# A nanobody against an Archaeoglobaceae acetyltransferase

The surface that this nanobody covers has two parts: a helical face rich in charged residues, and a stretch of β-strand and adjoining loop where aromatic and aliphatic side chains lie among polar ones. It belongs to an acetyltransferase from the archaeal family Archaeoglobaceae. All structures here are computed, and every verdict on binding comes from a prediction about the interface rather than a measurement.

Target sequence: MFSLEEITIRKASLEDYTEEKYEFIYNWMSQVADYLYFTPKRERMEKDRIRFLASLESNLTVVAVTNDGKVVGQCQLFKSDSPKLSHVAKVGIAVAPSYWRKGIGTALLRKIEEIAKSEGIIKIEAEVIAPNTAALNLFKKNGYHQEGRRLKKFNFKGSLVDEIEFGKFL

Starting nanobody: QVQLVESGGGLVQAGGSLRLSCAASGINVLISNMAWYRQDPGKQRALVARIDSYDDIEYDDSVKGRFTISRDNAKNTVHLQMNSLKPEDTAVYYCNARKPGWPTDYWGQGTQVTVSS

Predicted structure:
Amino acid sequence: MFSLEEITIRKASLEDYTEEKYEFIYNWMSQVADYLYFTPKRERMEKDRIRFLASLESNLTVVAVTNDGKVVGQCQLFKSDSPKLSHVAKVGIAVAPSYWRKGIGTALLRKIEEIAKSEGIIKIEAEVIAPNTAALNLFKKNGYHQEGRRLKKFNFKGSLVDEIEFGKFL
Amino acid sequence: QVQLVESGGGLVQAGGSLRLSCAASGINVLISNMAWYRQDPGKQRALVARIDSYDDIEYDDSVKGRFTISRDNAKNTVHLQMNSLKPEDTAVYYCNARKPGWPTDYWGQGTQVTVSS
């Protein structure tokens, strides 16, 4: 029904996370919540929105936005304050399930990697739980290599699962 | 630079109350994991209360129902309201902060709480 030409990949702005737009994001984040450390709760939605807006000041954020202004994917870069780690950042990414397999995850990664490189980042790391095969495949396809595995780190639907640690040199 | 400055400690009689404050700079308390620890002489620091970046709160069993951790986002400050104080609550109390996803801890310099019987 739609193509990538109708999806814009760009830096986030405050206008992307108004109350109505954030509710849309919150709803699709709930569909993937089992794979995330973040657990959406409806009574907390406005507090979580304010928290996310605050994170935009500290964390480089790239969004995938439809023509009508809905955020259907987002990617954040997290940097350490340690001068010994100033060349490294961690990335988190989520894409609305109805928009999977349309190249959006790859486009988000490419954009945030480009900006990260221009800001002096040499290495990006990502952490993905083993059951999240979509994210595992996304990172592998985009040149990320497994660097480690943390055993039984994450409680996935009552079962303890491993976390896969990825790295990529830019 | 991240700095955490504790205040509000002091001498108080058993049954009394104190409110500890941790003023933060260089880190945003709203999006950080914040905690209070205590240290007795010769022992390792022990968790008293924590509030993570998603507002999930945990208390040590010995303080449940008596202590309350909270954030004041406008002042970038975390508080520990300490009610029904007991002599065994006497310790140095430390504020702790962590950015989610990184292992680095930031610590304040501590504030003494002394509860007399």

Residues are numbered sequentially along each chain, not by an antibody scheme. At the start, the binder's CDR1 and CDR2 gather around Arg51 on the target's helical face, while CDR3 lies against target Phe78, Asp81 and Lys90. Each mutant is made from the best design so far and compared with it.

Mutant 1. Leu30→Ala and Ser53→Phe alter the binder on both sides of target Arg51. Leu30 in CDR1 rests against Ile50 and Arg51, and both it and Ser53 in CDR2 form backbone hydrogen bonds with that arginine. The mutant is a poorer predicted binder and is set aside. It cannot be placed reliably on the target, so either the lost leucine surface or the added ring could be responsible.

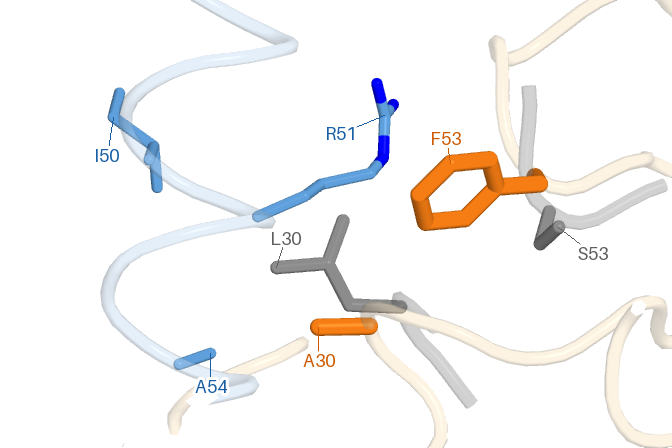
Leu30→Ala and Ser53→Phe near target Ile50, Arg51 and Ala54, with old side chains in gray, new ones in orange and target residues in blue. Each close-up shows one of several predicted models, with close polar atoms joined by dashes; the text follows the consensus of the predictions, so the two can differ.

Mutant 2. In CDR3, Gly101→Ala changes a residue with a backbone hydrogen bond to target Lys90, and Tyr106→Ile one that only grazes target Asp81. The pair is predicted to be beneficial and is carried forward. Ala101 keeps the bond and adds contact with Phe78, while Ile106 settles against Asp81. Binder Val2 also reaches Asp81, and binder Trp102 gains a hydrogen bond to the Phe78 backbone. A closer fit of the whole loop is a plausible cause, though neither replacement can be credited alone.

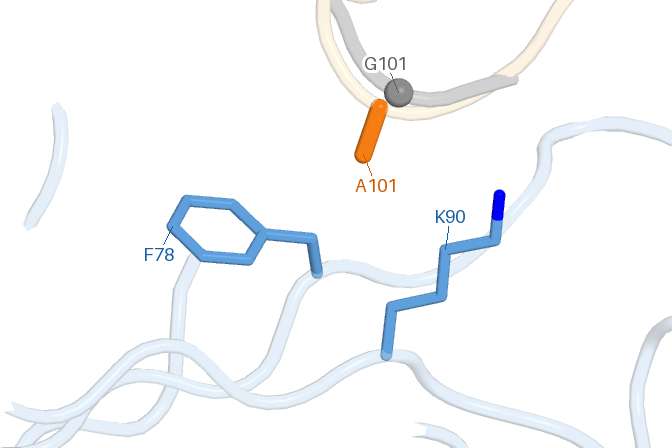
Gly101→Ala with target Phe78 and Lys90.

Mutant 3. Ile31→Val shortens a CDR1 side chain that lies against the target helix around Arg51 and Ser55. Asp56→Leu removes a CDR2 charge that has no steady partner on the target. This mutant scores below the best design so far and is dropped. No dependable model of the complex emerges, but valine may reach the helix less well, or leucine may be ill suited to so polar a neighborhood.

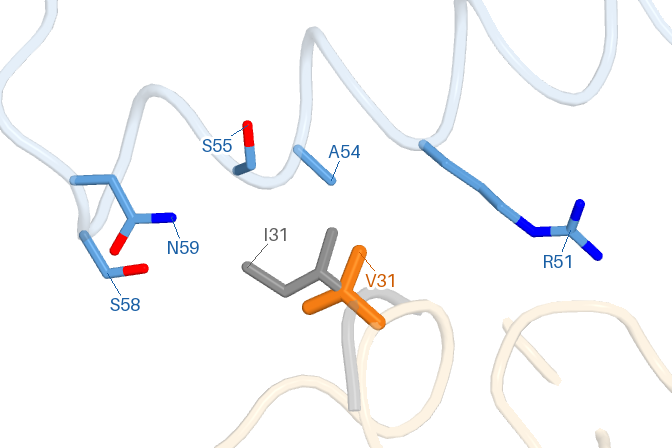
Ile31→Val with target Arg51, Ala54, Ser55, Ser58 and Asn59.

Mutant 4. Ser53→Glu and Ala101→Lys put charges on two binder residues that make backbone hydrogen bonds, to target Arg51 and Lys90 respectively; Ala101 also touches Phe78. The result is a better predicted binder, and both replacements are kept. The two bonds persist, and Lys101 lies against Lys90 as well as Phe78. Binder Tyr54 gains contact with Tyr37 and a backbone hydrogen bond to Arg44, although Ile106 slips away from Asp81. Lysine's long hydrocarbon stem may supply packing while its charge stays in solvent. Glu53 forms no salt bridge, but could complement the basic residues of the helix from a distance.

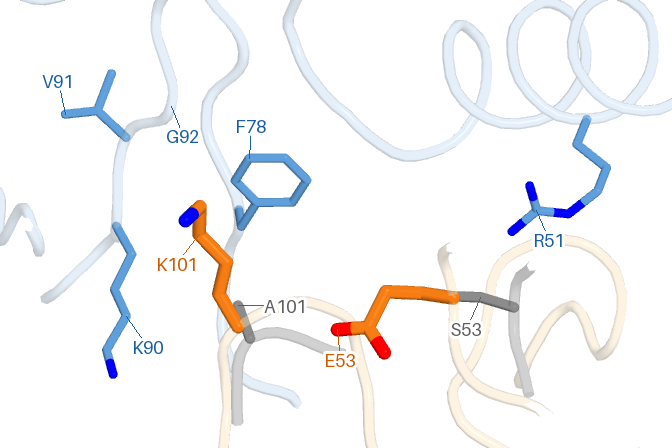
Ala101→Lys and Ser53→Glu with target Arg51, Phe78, Lys90, Val91 and Gly92.

Mutant 5. Ile31→Met replaces a branched side chain that now touches target Arg51, Ala54 and Ser55, and Glu53→Val removes the acid from a residue whose backbone bonds to Arg51. Together they are predicted to be deleterious, and neither is retained. Val53 preserves the bond, but Met31 loses Arg51. Binder Tyr54 gives up Tyr37 and its hydrogen bond to Arg44, resting against that arginine instead. Binder Asp55 gains a salt bridge to Arg51, which apparently does not make up for the disturbed fit.

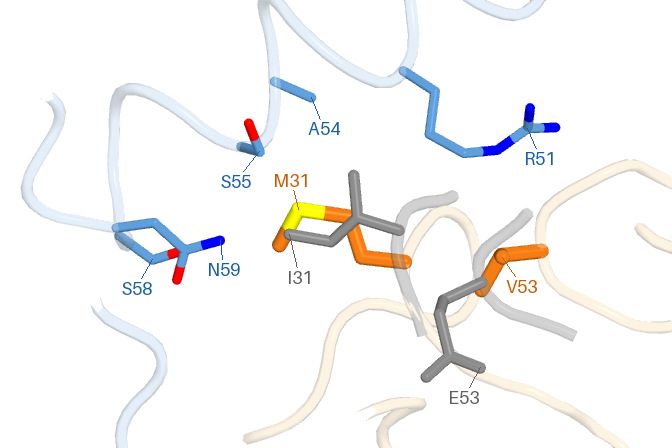
Ile31→Met and Glu53→Val with target Arg51, Ala54, Ser55, Ser58 and Asn59.

Mutant 6. Two CDR2 aspartates are enlarged by Asp52→Phe and Asp55→Glu. The first only brushes target Arg51, whereas the second leans on it and forms a salt bridge with target Lys47. The mutant scores far below the best design so far and is discarded. It has no convincing docked position; crowding near Arg51 or a change in loop shape could be the cause.

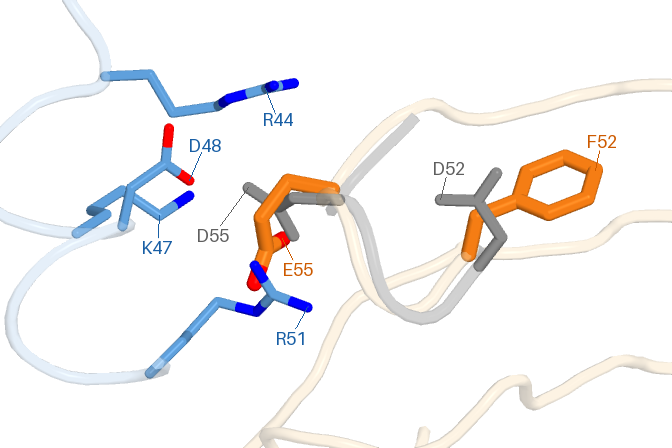
Asp55→Glu and Asp52→Phe, laid onto the earlier design's pose, with target Arg44, Lys47, Asp48 and Arg51.

Mutant 7. Asp55→Leu makes the binder's partner for Lys47 and Arg51 nonpolar, and Pro100→Arg replaces a CDR3 residue that sits against target Phe78. This is a much poorer predicted binder, and it too is left behind. Its orientation on the target is uncertain. Leucine would face charged groups that it cannot pair with, and losing proline could loosen CDR3, but the two effects cannot be separated.

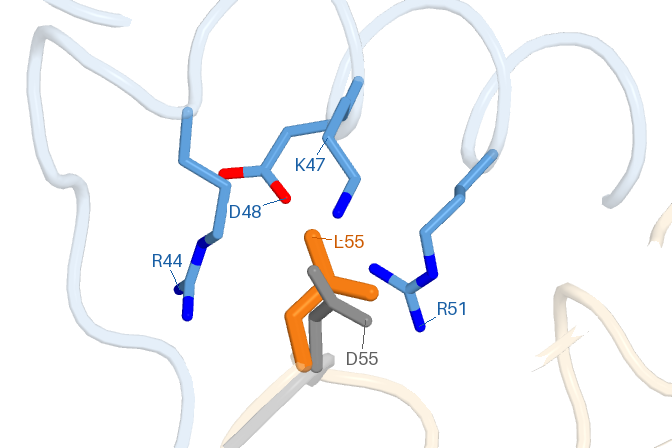
Asp55→Leu, laid onto the earlier design's pose, with target Arg44, Lys47, Asp48 and Arg51.

Mutant 8. Asp55→Gly removes the side chain that meets target Lys47 and Arg51, while Lys101→Phe puts a ring where the binder's lysine runs along target Phe78 and Lys90. The combination is predicted to be strongly deleterious and is not kept. Gly55 has only glancing contact with Arg44 and Arg51, and Phe101 retains the partners and backbone bond of the lysine. The salt bridge is the visible loss, but contacts alone cannot show which replacement is at fault.

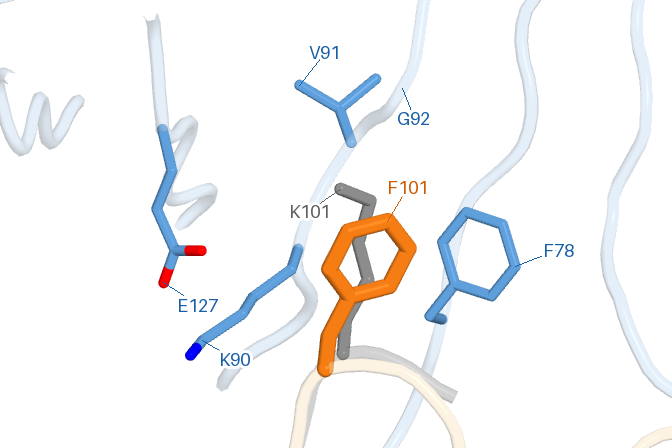
Lys101→Phe with target Phe78, Lys90, Val91, Gly92 and Glu127.

Mutant 9. Leu30→Asp is made alone, at a binder residue that lies against target Arg51 and bonds to it through the backbone. The mutant scores below the best design so far, so leucine stays. Asp30 keeps both interactions and adds a salt bridge to Arg51, while binder Trp102 loses a hydrogen bond to the Lys79 backbone. The new ion pair probably fails to repay the cost of stripping water from a carboxylate and giving up leucine's nonpolar surface.

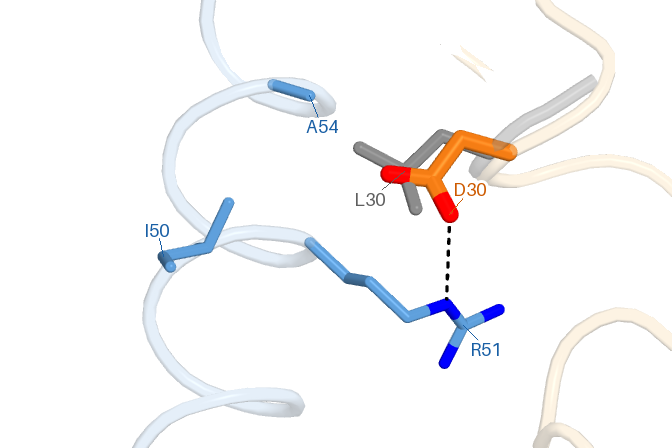
Leu30→Asp with target Ile50, Arg51 and Ala54.

Mutant 10. Leu30→Lys places a positive charge beside target Arg51, and Trp102→Tyr shrinks a large CDR3 ring. That tryptophan bonds to the backbone of target Phe78 and Lys79 and nestles among Lys79, Ser80, Leu85, Val88, Ala89 and Lys90. The mutant is a far poorer predicted binder and is abandoned. No trustworthy complex is obtained; repulsion from Arg51 and incomplete filling of the tryptophan site are both reasonable explanations.

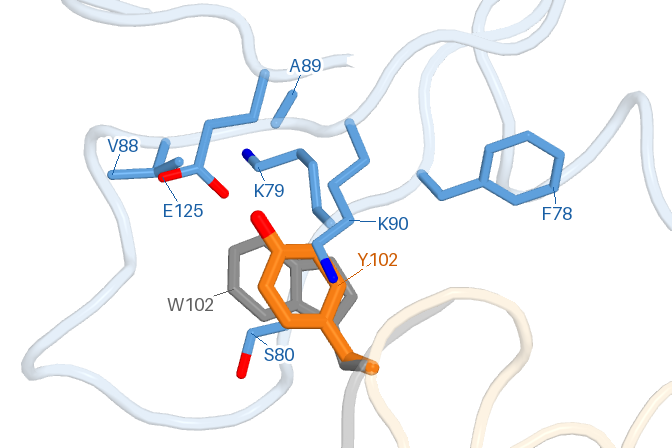
Trp102→Tyr with target Phe78, Lys79, Ser80, Val88, Ala89, Lys90 and Glu125.

Mutant 11. Leu30→Gln offers target Arg51 a neutral polar neighbor in place of leucine, and Lys101→Phe again changes the binder residue against Phe78 and Lys90. The pair scores far below the best design so far and goes no further. The model finds no settled binding position. Phe101 has now appeared in two large declines, which casts suspicion on it, though glutamine may also contribute.

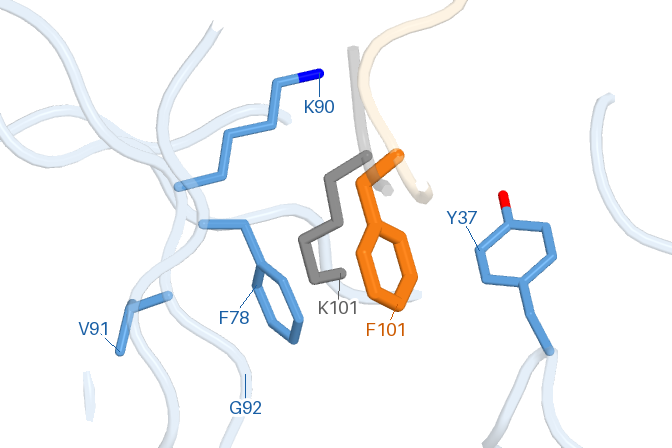
Lys101→Phe with target Tyr37, Phe78, Lys90, Val91 and Gly92.

Mutant 12. Asp55→Gly is now made by itself, removing the binder's salt bridge with Lys47 and its packing against Arg51. It is predicted to be beneficial and is carried forward. Gly55 merely skims Arg44 and Arg51, but binder Tyr54 gains a backbone hydrogen bond to Arg51; Trp102 loses its bond to Lys79. Glycine may let CDR2 settle closer to the helix, which glutamate and leucine would not do. Since mutant 8 differs from this design only by Phe101, its decline can be traced to the phenylalanine.

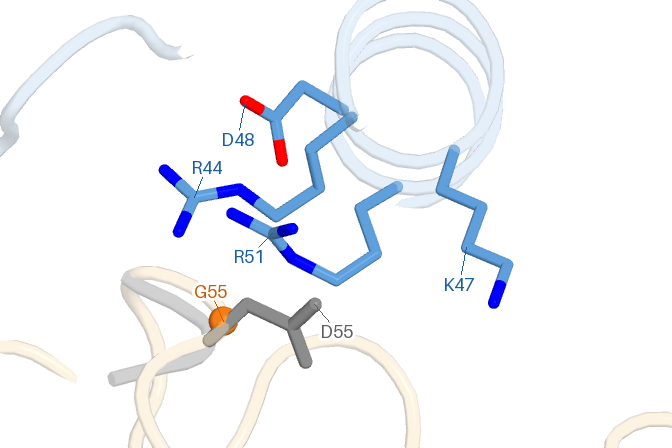
Asp55→Gly with target Arg44, Lys47, Asp48 and Arg51.

Mutant 13. Lys99→Arg and Ile106→His both face target Asp81. Binder Lys99 lies against it and forms a salt bridge, while Ile106 hardly reaches it. The mutant scores above the best design so far and takes its place. Arg99 maintains the packing and the bridge, His106 adds a hydrogen bond to Asp81, and binder Ile31 gains contact with Arg51. Two polar partners probably satisfy the aspartate better than one, although their separate contributions are unknown.

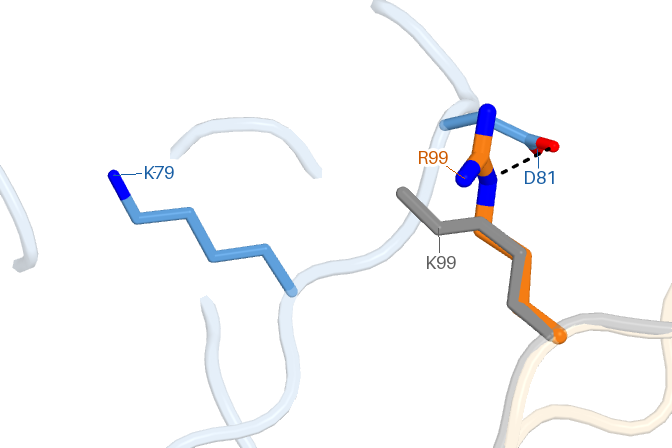
Lys99→Arg with target Lys79 and Asp81.

Mutant 14. Leu30→His changes the binder's contact with target Ile50 and Arg51. Tyr54→Phe removes the hydroxyl from a residue that lies against target Tyr37 and Phe38 and makes backbone hydrogen bonds with Arg44 and Arg51. The pair is predicted to be deleterious and is not adopted. His30 keeps leucine's partners and adds Ala54, while Phe54 holds both aromatic contacts but loses the bond to Arg51. That loss, or a more polar ring beside Ile50, may account for the decline.

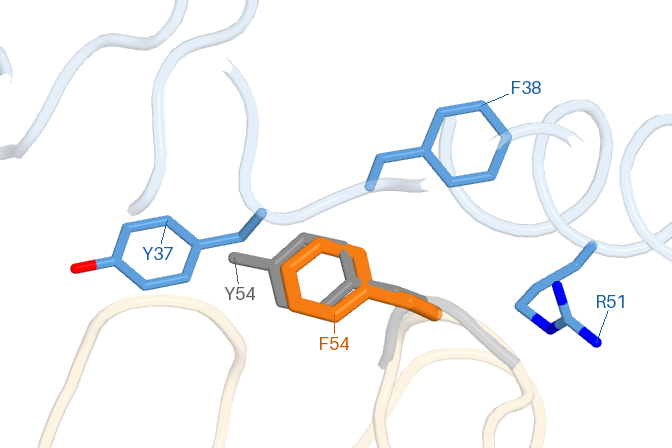
Tyr54→Phe with target Tyr37, Phe38 and Arg51.

Mutant 15. Leu30→Trp enlarges the binder residue against Ile50 and Arg51, and Tyr54→Gln takes away the ring against Tyr37 and Phe38. The result is a much poorer predicted binder and is set aside. Trp30 touches Arg51 but no longer Ile50, and Gln54 loses Tyr37 and the bond to Arg44. The fit appears to suffer at both positions.

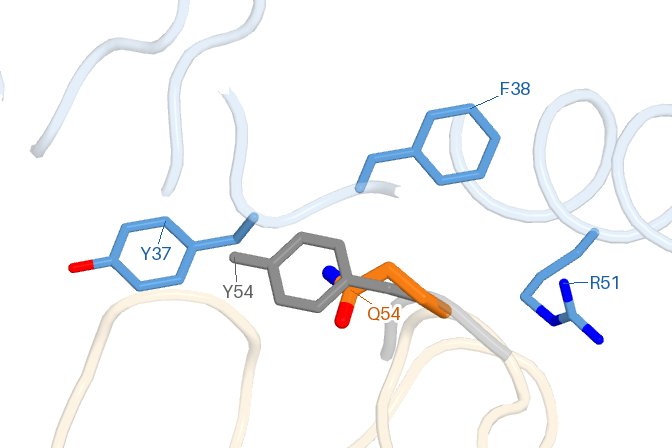
Tyr54→Gln with target Tyr37, Phe38 and Arg51.

The best design overall is mutant 13, a far better predicted binder than the starting nanobody, with a confidently modelled interface. It carries Ser53→Glu, Asp55→Gly, Lys99→Arg, Gly101→Lys and Tyr106→His.

Final nanobody: QVQLVESGGGLVQAGGSLRLSCAASGINVLISNMAWYRQDPGKQRALVARIDEYGDIEYDDSVKGRFTISRDNAKNTVHLQMNSLKPEDTAVYYCNARRPKWPTDHWGQGTQVTVSS

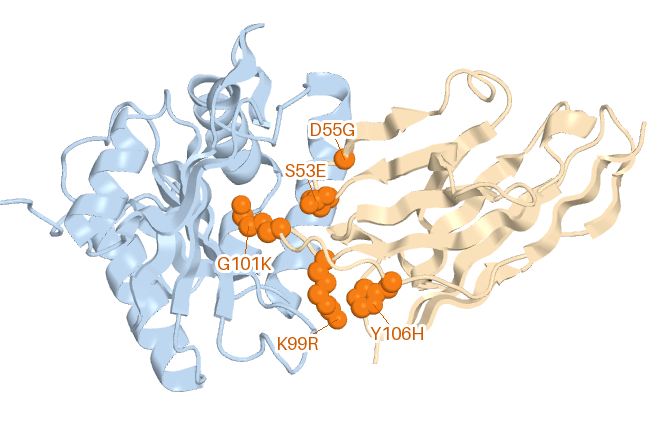
The final complex, with the target in pale blue, the binder in pale orange and side chains that differ from the start as orange spheres.

On the target's helical face, the predictions favor a close fit around Arg51, with aliphatic side chains at binder positions 30 and 31 and backbone hydrogen bonds from CDR2. They favor tyrosine at binder position 54, against target Tyr37 and Phe38, and glycine at 55. The preferred design also has acids at 53 and 56, the latter bridging to target Lys41 and Arg44. On the strand and loop, it has Pro100 and a flexible Lys101 against target Phe78, Trp102 spread from target Lys79 to Lys90, and Arg99 and His106 as polar partners for target Asp81. Most of these preferences rest on paired replacements and are tentative.

The clearest things to avoid are phenylalanine at binder position 101 and aspartate at 30 or 55. At both of the latter positions, a salt bridge to the helix forms in the model, yet the predictions favor an uncharged residue of suitable size.